# Single changes to a minibinder against a bacterial DUF5615 protein

The target, a bacterial DUF5615 domain-containing protein: MKILFDQGTPVPLRLALSGHDVATAAELGWSRLSNGELIAAAETSGFECMITTDQNLKYQQNLTQRKVAIVVLLSASWPRIRAHCETVLAAVESTPAGGYREVPIGQASR

The starting design, an 84-residue minibinder: QSPKEMLREEYYKVLVEFIADLWRKRRKARGKKDITEEDVKEFDRENMKEILRIMEEEDKKGSQADAFNKAFDVLHKAFKKRFG

Predicted starting complex, target first:
């Protein structure tokens, strides 16, 4: 699966997604794109999923009819995300094209 | 020692632990020698100061997320060079 990290997504997470082809916004020269521009660039470049930590994305963007799956991590803290890498991997693999999923991080569920 | 310095040290320790765990698994799967706790302590003595300096310098330039991600890239490259 071809996966894009937005600028706020902790880069170490890519080591937990080693079965996938991960690129970051910084590697592609996309660090300064707005959310709408980033989603459009992801679609044009054939990304299947975008991971973000921007919890306001759904209030800022029309996600209907998007072709890229969007997975939102509900924390930007690497120590917290590290403890939930299996949950992130599962969300990425289960979210269909054009789907939207929020991943709770560091909540006391379970 | 300031709260920011303590936080950078915590981030360094969490990153090194994560990287070391991943490379231990990869080396075990390939039948290679384990990375000992002494190996990691020696790595820290050689690299921690520079990584903390990078975190501090990049944090001054702007985004804390950018500083963290750059420090991780440098750290992972150094760890892979030594134990890869």
């Amino acid at each position: 699966m071809k996966i894009l990290f937005d600028q706020g997504t902790p880069v170490p997470l890519r080591l937990a997604l080693s079965g996938h082809d991960v690129a970051t916004a910084a590697e592609l020269g996309w660090s300064r794109l707005s959310n709408g521009e980033l989603i459009a660039a992801a679609e044009t470049s054939g990304f299947e999923c975008m991971i973000t930590t921007d919890q306001n994305l759904k209030y800022q963007q029309n996600l209907t009819q998007r072709k890229v799956a969007i997975v939102v991590l509900l924390s930007a803290s690497w120590p917290r995300i590290r403890a939930h890498c299996e949950t992130v991997l599962a969300a990425v693999e289960s979210t269909p094209a054009g789907g939207y999923r929020e991943v709770p991080i560091g909540q006391a569920s379970r | 020692q300031s709260p920011k310095e303590m936080l950078r040290e915590e981030y360094y320790k969490v990153l090194v632990e994560f990287i070391a765990d991943l490379w231990r698994k990869r080396r075990k799967a390939r039948g290679k020698k384990d990375i000992t706790e002494e190996d990691v302590k020696e790595f820290d003595r050689e690299n921690m100061k520079e990584i903390l300096r990078i975190m501090e310098e990049e944090d001054k330039k702007g985004s804390q997320a950018d500083a963290f991600n750059k420090a991780f890239d440098v750290l992972h490259k150094a760890f892979k060079k030594r134990f890869g």

The site on the target was largely nonpolar. Its helices supplied Val11, Pro12, Leu15, Ala16, Trp78, Pro79 and the charged Arg82, and its loops added Gln7, Thr9, Pro10, Ser18, Ala76 and Ser77. All structures here were computed, and every statement about binding is a prediction from a modelled interface, not a measurement.

Each candidate made one change to the binder and was compared with the running best. At first that was the starting design, which had no reliable placement on the target.

## Phe68 to Val

Changing Phe68 to Val, in the binder's third helix, was predicted to weaken binding. Neither version settled convincingly on the target, so contacts could not explain the difference. Phe68 stayed.

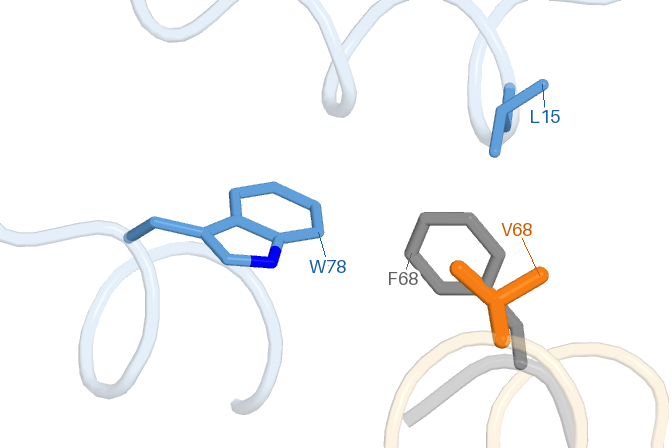
Phe68 to Val, with the old side chain in gray, the new one in orange, and target residues Leu15 and Trp78 in blue. In every panel, a dashed line is a polar contact in that particular model; only those that persist from model to model count as bonds in the text.

## Phe72 to Val

Phe72 to Val, one turn along the same helix, came out behind in the prediction and was dropped. Again, both placements were too uncertain to interpret.

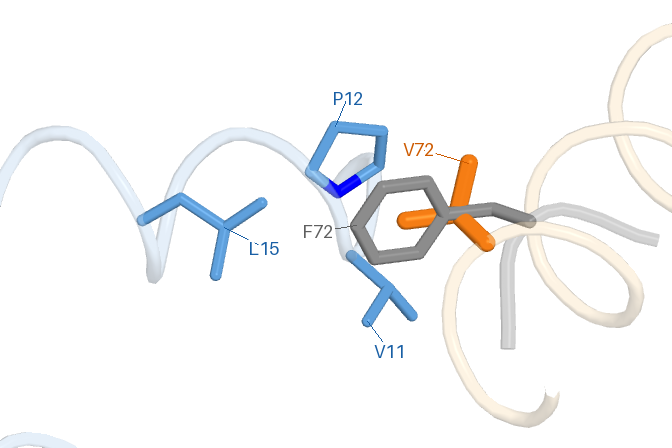
Phe72 to Val, with target Val11, Pro12 and Leu15.

## Leu15 to Tyr

In the binder's first helix, Leu15 to Tyr was predicted to strengthen binding. The binder now took a defined position, with Tyr15 against the target's Pro12 and Trp78. An aromatic ring offers a broad face to both proline and tryptophan, which probably seated the helix better than leucine could. This candidate became the running best.

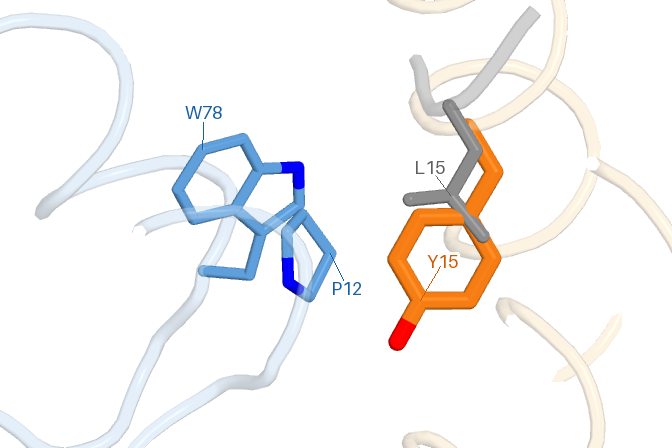
Binder Leu15 to Tyr, with target Pro12 and Trp78.

## Asn69 to Glu

Asn69 to Glu fell far behind in the prediction and was discarded. From the third helix, the asparagine had hydrogen-bonded to the backbone of target Thr9 and Val11 while resting against Pro10 and Val11. With glutamate, the binder lost its defined position. Glutamate is longer and charged, and it lacks the amide's hydrogen-bond donor, so it probably could not reproduce that fit.

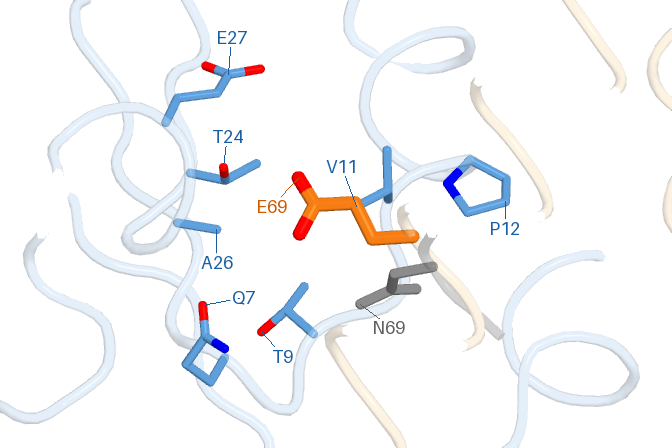
Asn69 to Glu, with target residues including Thr9, Val11 and Glu27.

## Tyr11 to Val

The prediction for Tyr11 to Val was much weaker binding, so the tyrosine remained. This first-helix residue had lain against target Pro79, and without it the docking became uncertain. Valine was probably too short to cover the proline ring.

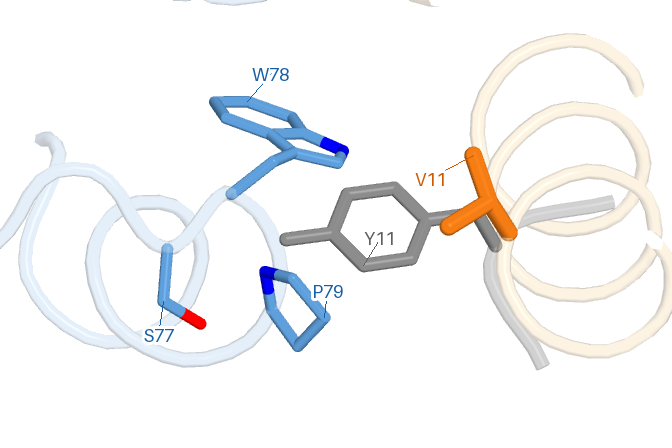
Binder Tyr11 to Val, with target Ser77, Trp78 and Pro79.

## Phe72 to Tyr

Phe72 to Tyr was predicted to weaken binding sharply and was rejected. In the running best, Phe72 sat against target Pro12 and Leu15, whereas the variant could not be placed reliably. Tyrosine adds only a hydroxyl, which suggests that this nonpolar spot had either no room or no partner for it.

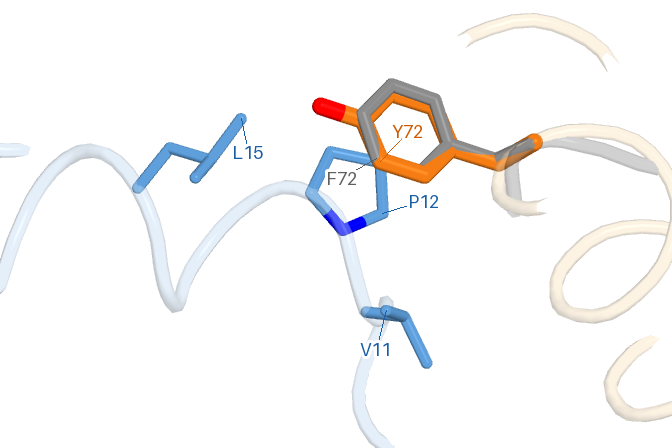
Phe72 to Tyr, with target Val11, Pro12 and Leu15.

## Leu22 to Val

Leu22 to Val, in the first helix, came out far ahead in the prediction and became the running best. Both side chains only grazed target Leu15, and elsewhere binder Asn69 lost its contact with target Pro10, so the contacts did not explain the gain. A side chain branched closer to the backbone may have suited the binder's own packing better.

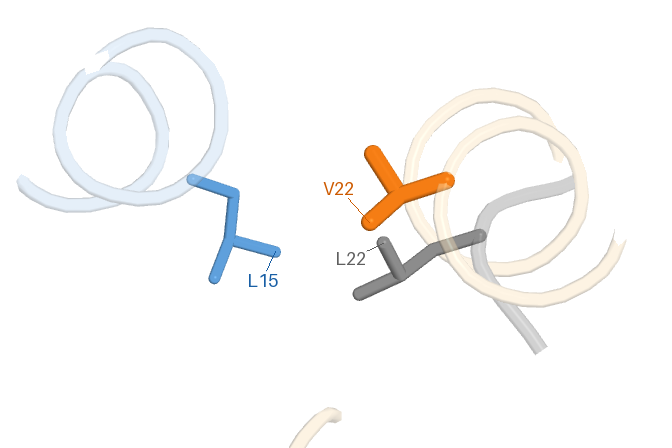
Leu22 to Val, with target Leu15.

## Arg26 to Ser

Arg26 to Ser left predicted binding about the same and was not kept. The arginine had brushed target Leu15 and Ser18, and serine made no lasting contact. Further back along the first helix, Glu10 gained contact with target Pro79, and Tyr11 and Val14 with target Trp78, without any net benefit.

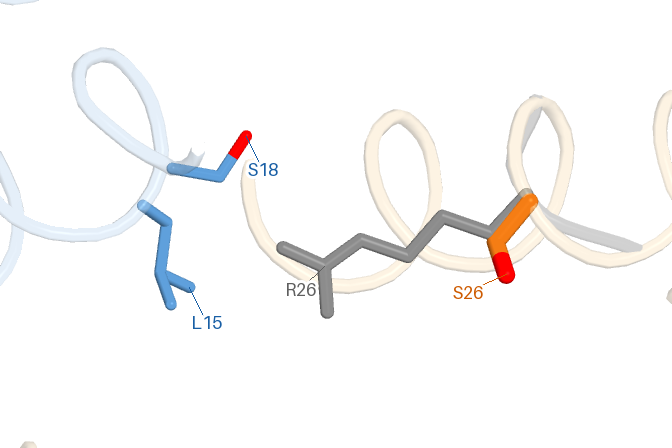
Arg26 to Ser, with target Leu15 and Ser18.

## Glu17 to Gln

With Glu17 to Gln, the prediction was essentially unchanged. The first-helix glutamate had no consistent partner on the target, and glutamine only just reached the target's Arg82. The negative charge here seemed to matter little, and Glu17 stayed.

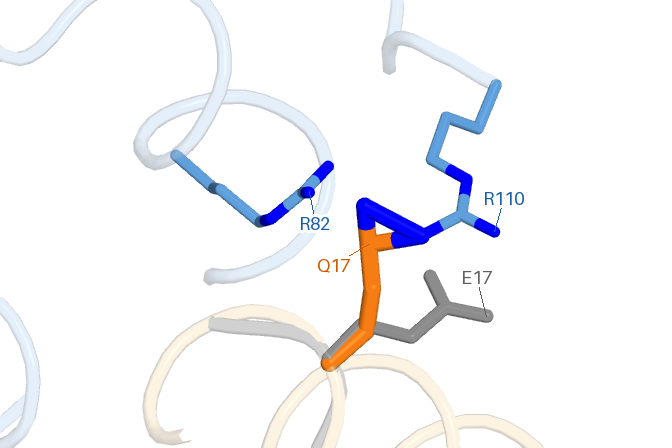
Glu17 to Gln, with target Arg82 and Arg110.

## Asn69 to Val

Asn69 to Val was predicted to weaken binding greatly and was set aside. The asparagine had nestled against target Val11 and hydrogen-bonded to its backbone, and the variant had no dependable placement. Valine's side chain cannot form that bond. Together with the glutamate result, this pointed to a need for a short, neutral amide.

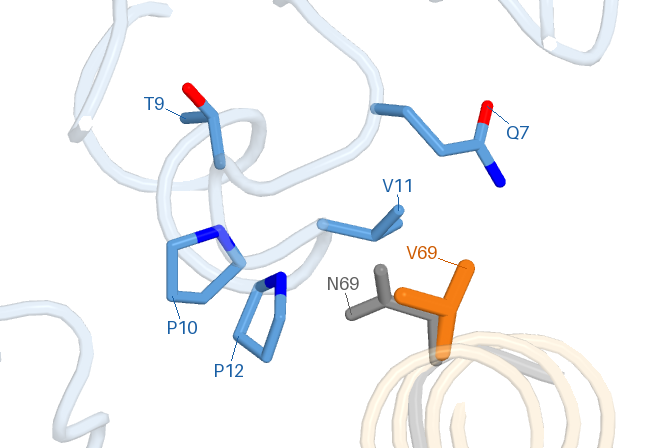
Asn69 to Val, with target residues including Thr9, Pro10 and Val11.

## Val22 to Ile

Val22 to Ile came out level in the prediction, and valine was retained. Isoleucine made fuller contact with target Leu15, while binder Glu10 and Tyr11 picked up target Pro79 and Trp78, respectively. Valine and isoleucine both branch at the beta carbon and leucine does not, so shape may have counted for more than size.

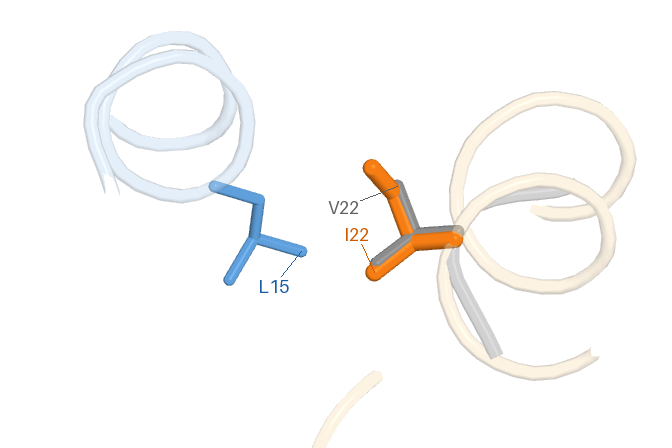
Val22 to Ile, with target Leu15.

## Arg26 to Glu

Reversing a charge with Arg26 to Glu made no appreciable difference to predicted binding. The slight contacts with target Leu15 and Ser18 disappeared, as they had with serine, suggesting a position at the fringe of the interface. The running best stood.

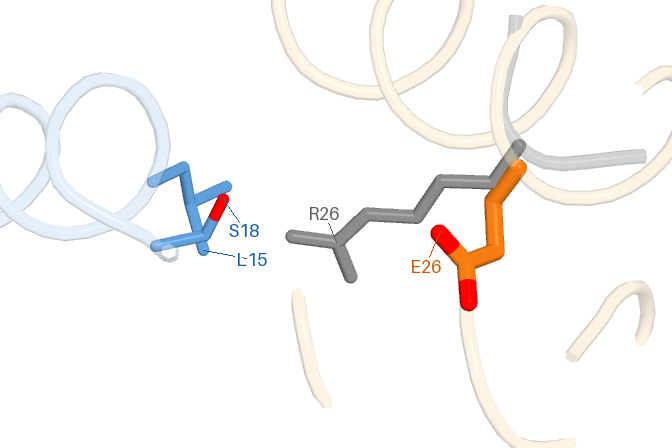
Arg26 to Glu, with target Leu15 and Ser18.

## Asp73 to Glu

Asp73 to Glu, in the third helix, was neutral in the prediction and was not carried forward. Aspartate had skimmed target Val11, while the longer glutamate came near target Glu27. Two negative charges should repel, but any penalty here was apparently small.

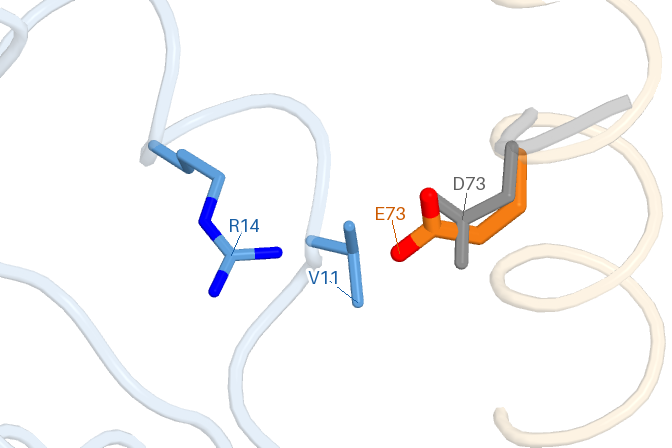
Asp73 to Glu, with target Val11 and Arg14.

## Phe72 to His

Phe72 to His finished far behind in the prediction, leaving phenylalanine in place. Its contacts with target Pro12 and Leu15 gave way to an uncertain docking. Histidine is smaller and more polar, and with valine and tyrosine also disfavored, the position seemed to need a large, wholly nonpolar ring.

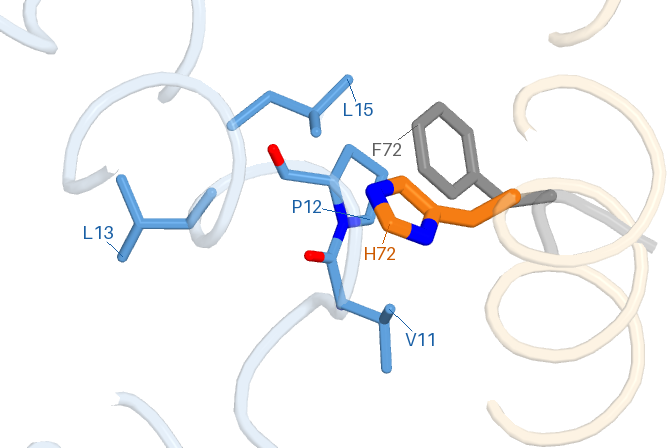
Phe72 to His, with target Val11, Pro12, Leu13 and Leu15.

## Asp66 to Leu

Predicted binding held steady with Asp66 to Leu, which was not adopted. At this third-helix position, a hydrogen bond to target Gln7 was exchanged for packing against the same residue, and binder Asn69 regained target Pro10. The new contacts may have offset the lost bond, or the bond may have been worth little.

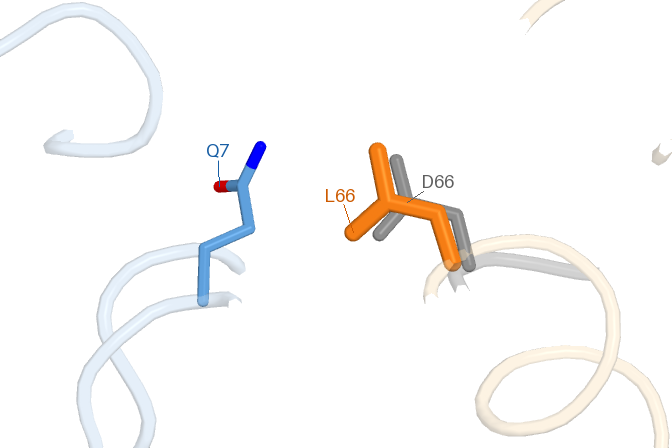
Asp66 to Leu, with target Gln7.

## Ile19 to Leu

Ile19 to Leu was predicted to strengthen binding and became the running best. Either side chain made only glancing contact with target Leu15, but binder Glu10 now met target Pro79, and Tyr11 and Val14 met target Trp78. The first helix may have settled a little differently. However, the same contacts had appeared with Arg26 to Ser without a gain, so they were not a full explanation.

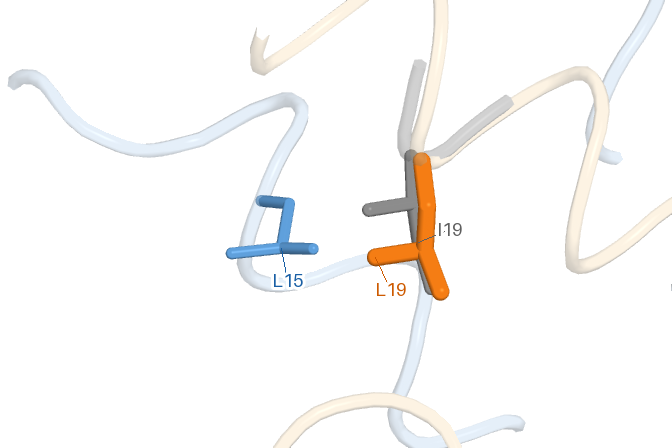
Ile19 to Leu, with target Leu15.

## Arg26 to Gln

Arg26 to Gln roughly tied with the running best in the prediction, so arginine stayed. Like serine and glutamate, glutamine gave up the faint contacts with target Leu15 and Ser18 at no evident cost.

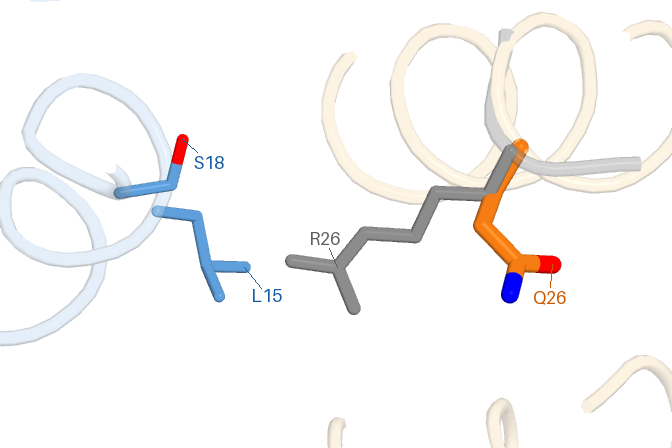
Arg26 to Gln, with target Leu15 and Ser18.

## Leu15 to Tyr, Ile19 to Leu and Leu22 to Val together

The best design overall carried these three changes: QSPKEMLREEYYKVYVEFLADVWRKRRKARGKKDITEEDVKEFDRENMKEILRIMEEEDKKGSQADAFNKAFDVLHKAFKKRFG

It came out far ahead of the start in the prediction and had a confidently modelled interface. All three changes lay in the first helix, and of the new side chains only Tyr15 pressed firmly against the target.

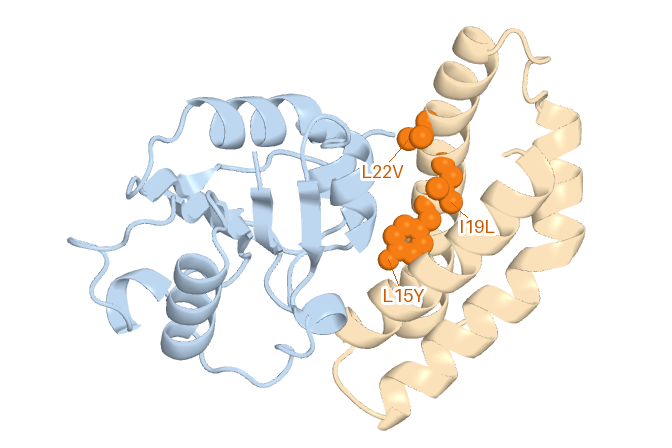
The final complex, with the target in pale blue, the binder in pale orange, and the side chains that differ from the start as orange spheres.

## What this target wants from a binder

The predictions favored aromatic side chains over the target's prolines and tryptophan. On the binder's first helix, Tyr15 covered target Pro12 and Trp78, while Tyr11 lay against target Trp78 and Pro79 and hydrogen-bonded to the Trp78 backbone. Binder Glu10, Val14 and Phe18 extended this face, and Asp21 formed a salt bridge with target Arg82, although none of those four was varied.

On the third helix, the predictions favored phenylalanine at 72, against target Val11, Pro12 and Leu15, and asparagine at 69, bonded to the backbone of target Thr9 and Val11. The untested His76 also met target Leu15, and position 66 accepted aspartate or leucine beside target Gln7.

Aliphatic shape appeared to matter even where contact was slight, with leucine preferred at binder position 19 and valine or isoleucine at 22. Positions 17, 26 and 73 were indifferent to the changes tried. The predictions argued against shrinking binder Tyr11, Phe68 or Phe72 to valine, putting a polar ring at 72, or trading the amide at 69 for a charged or nonpolar group.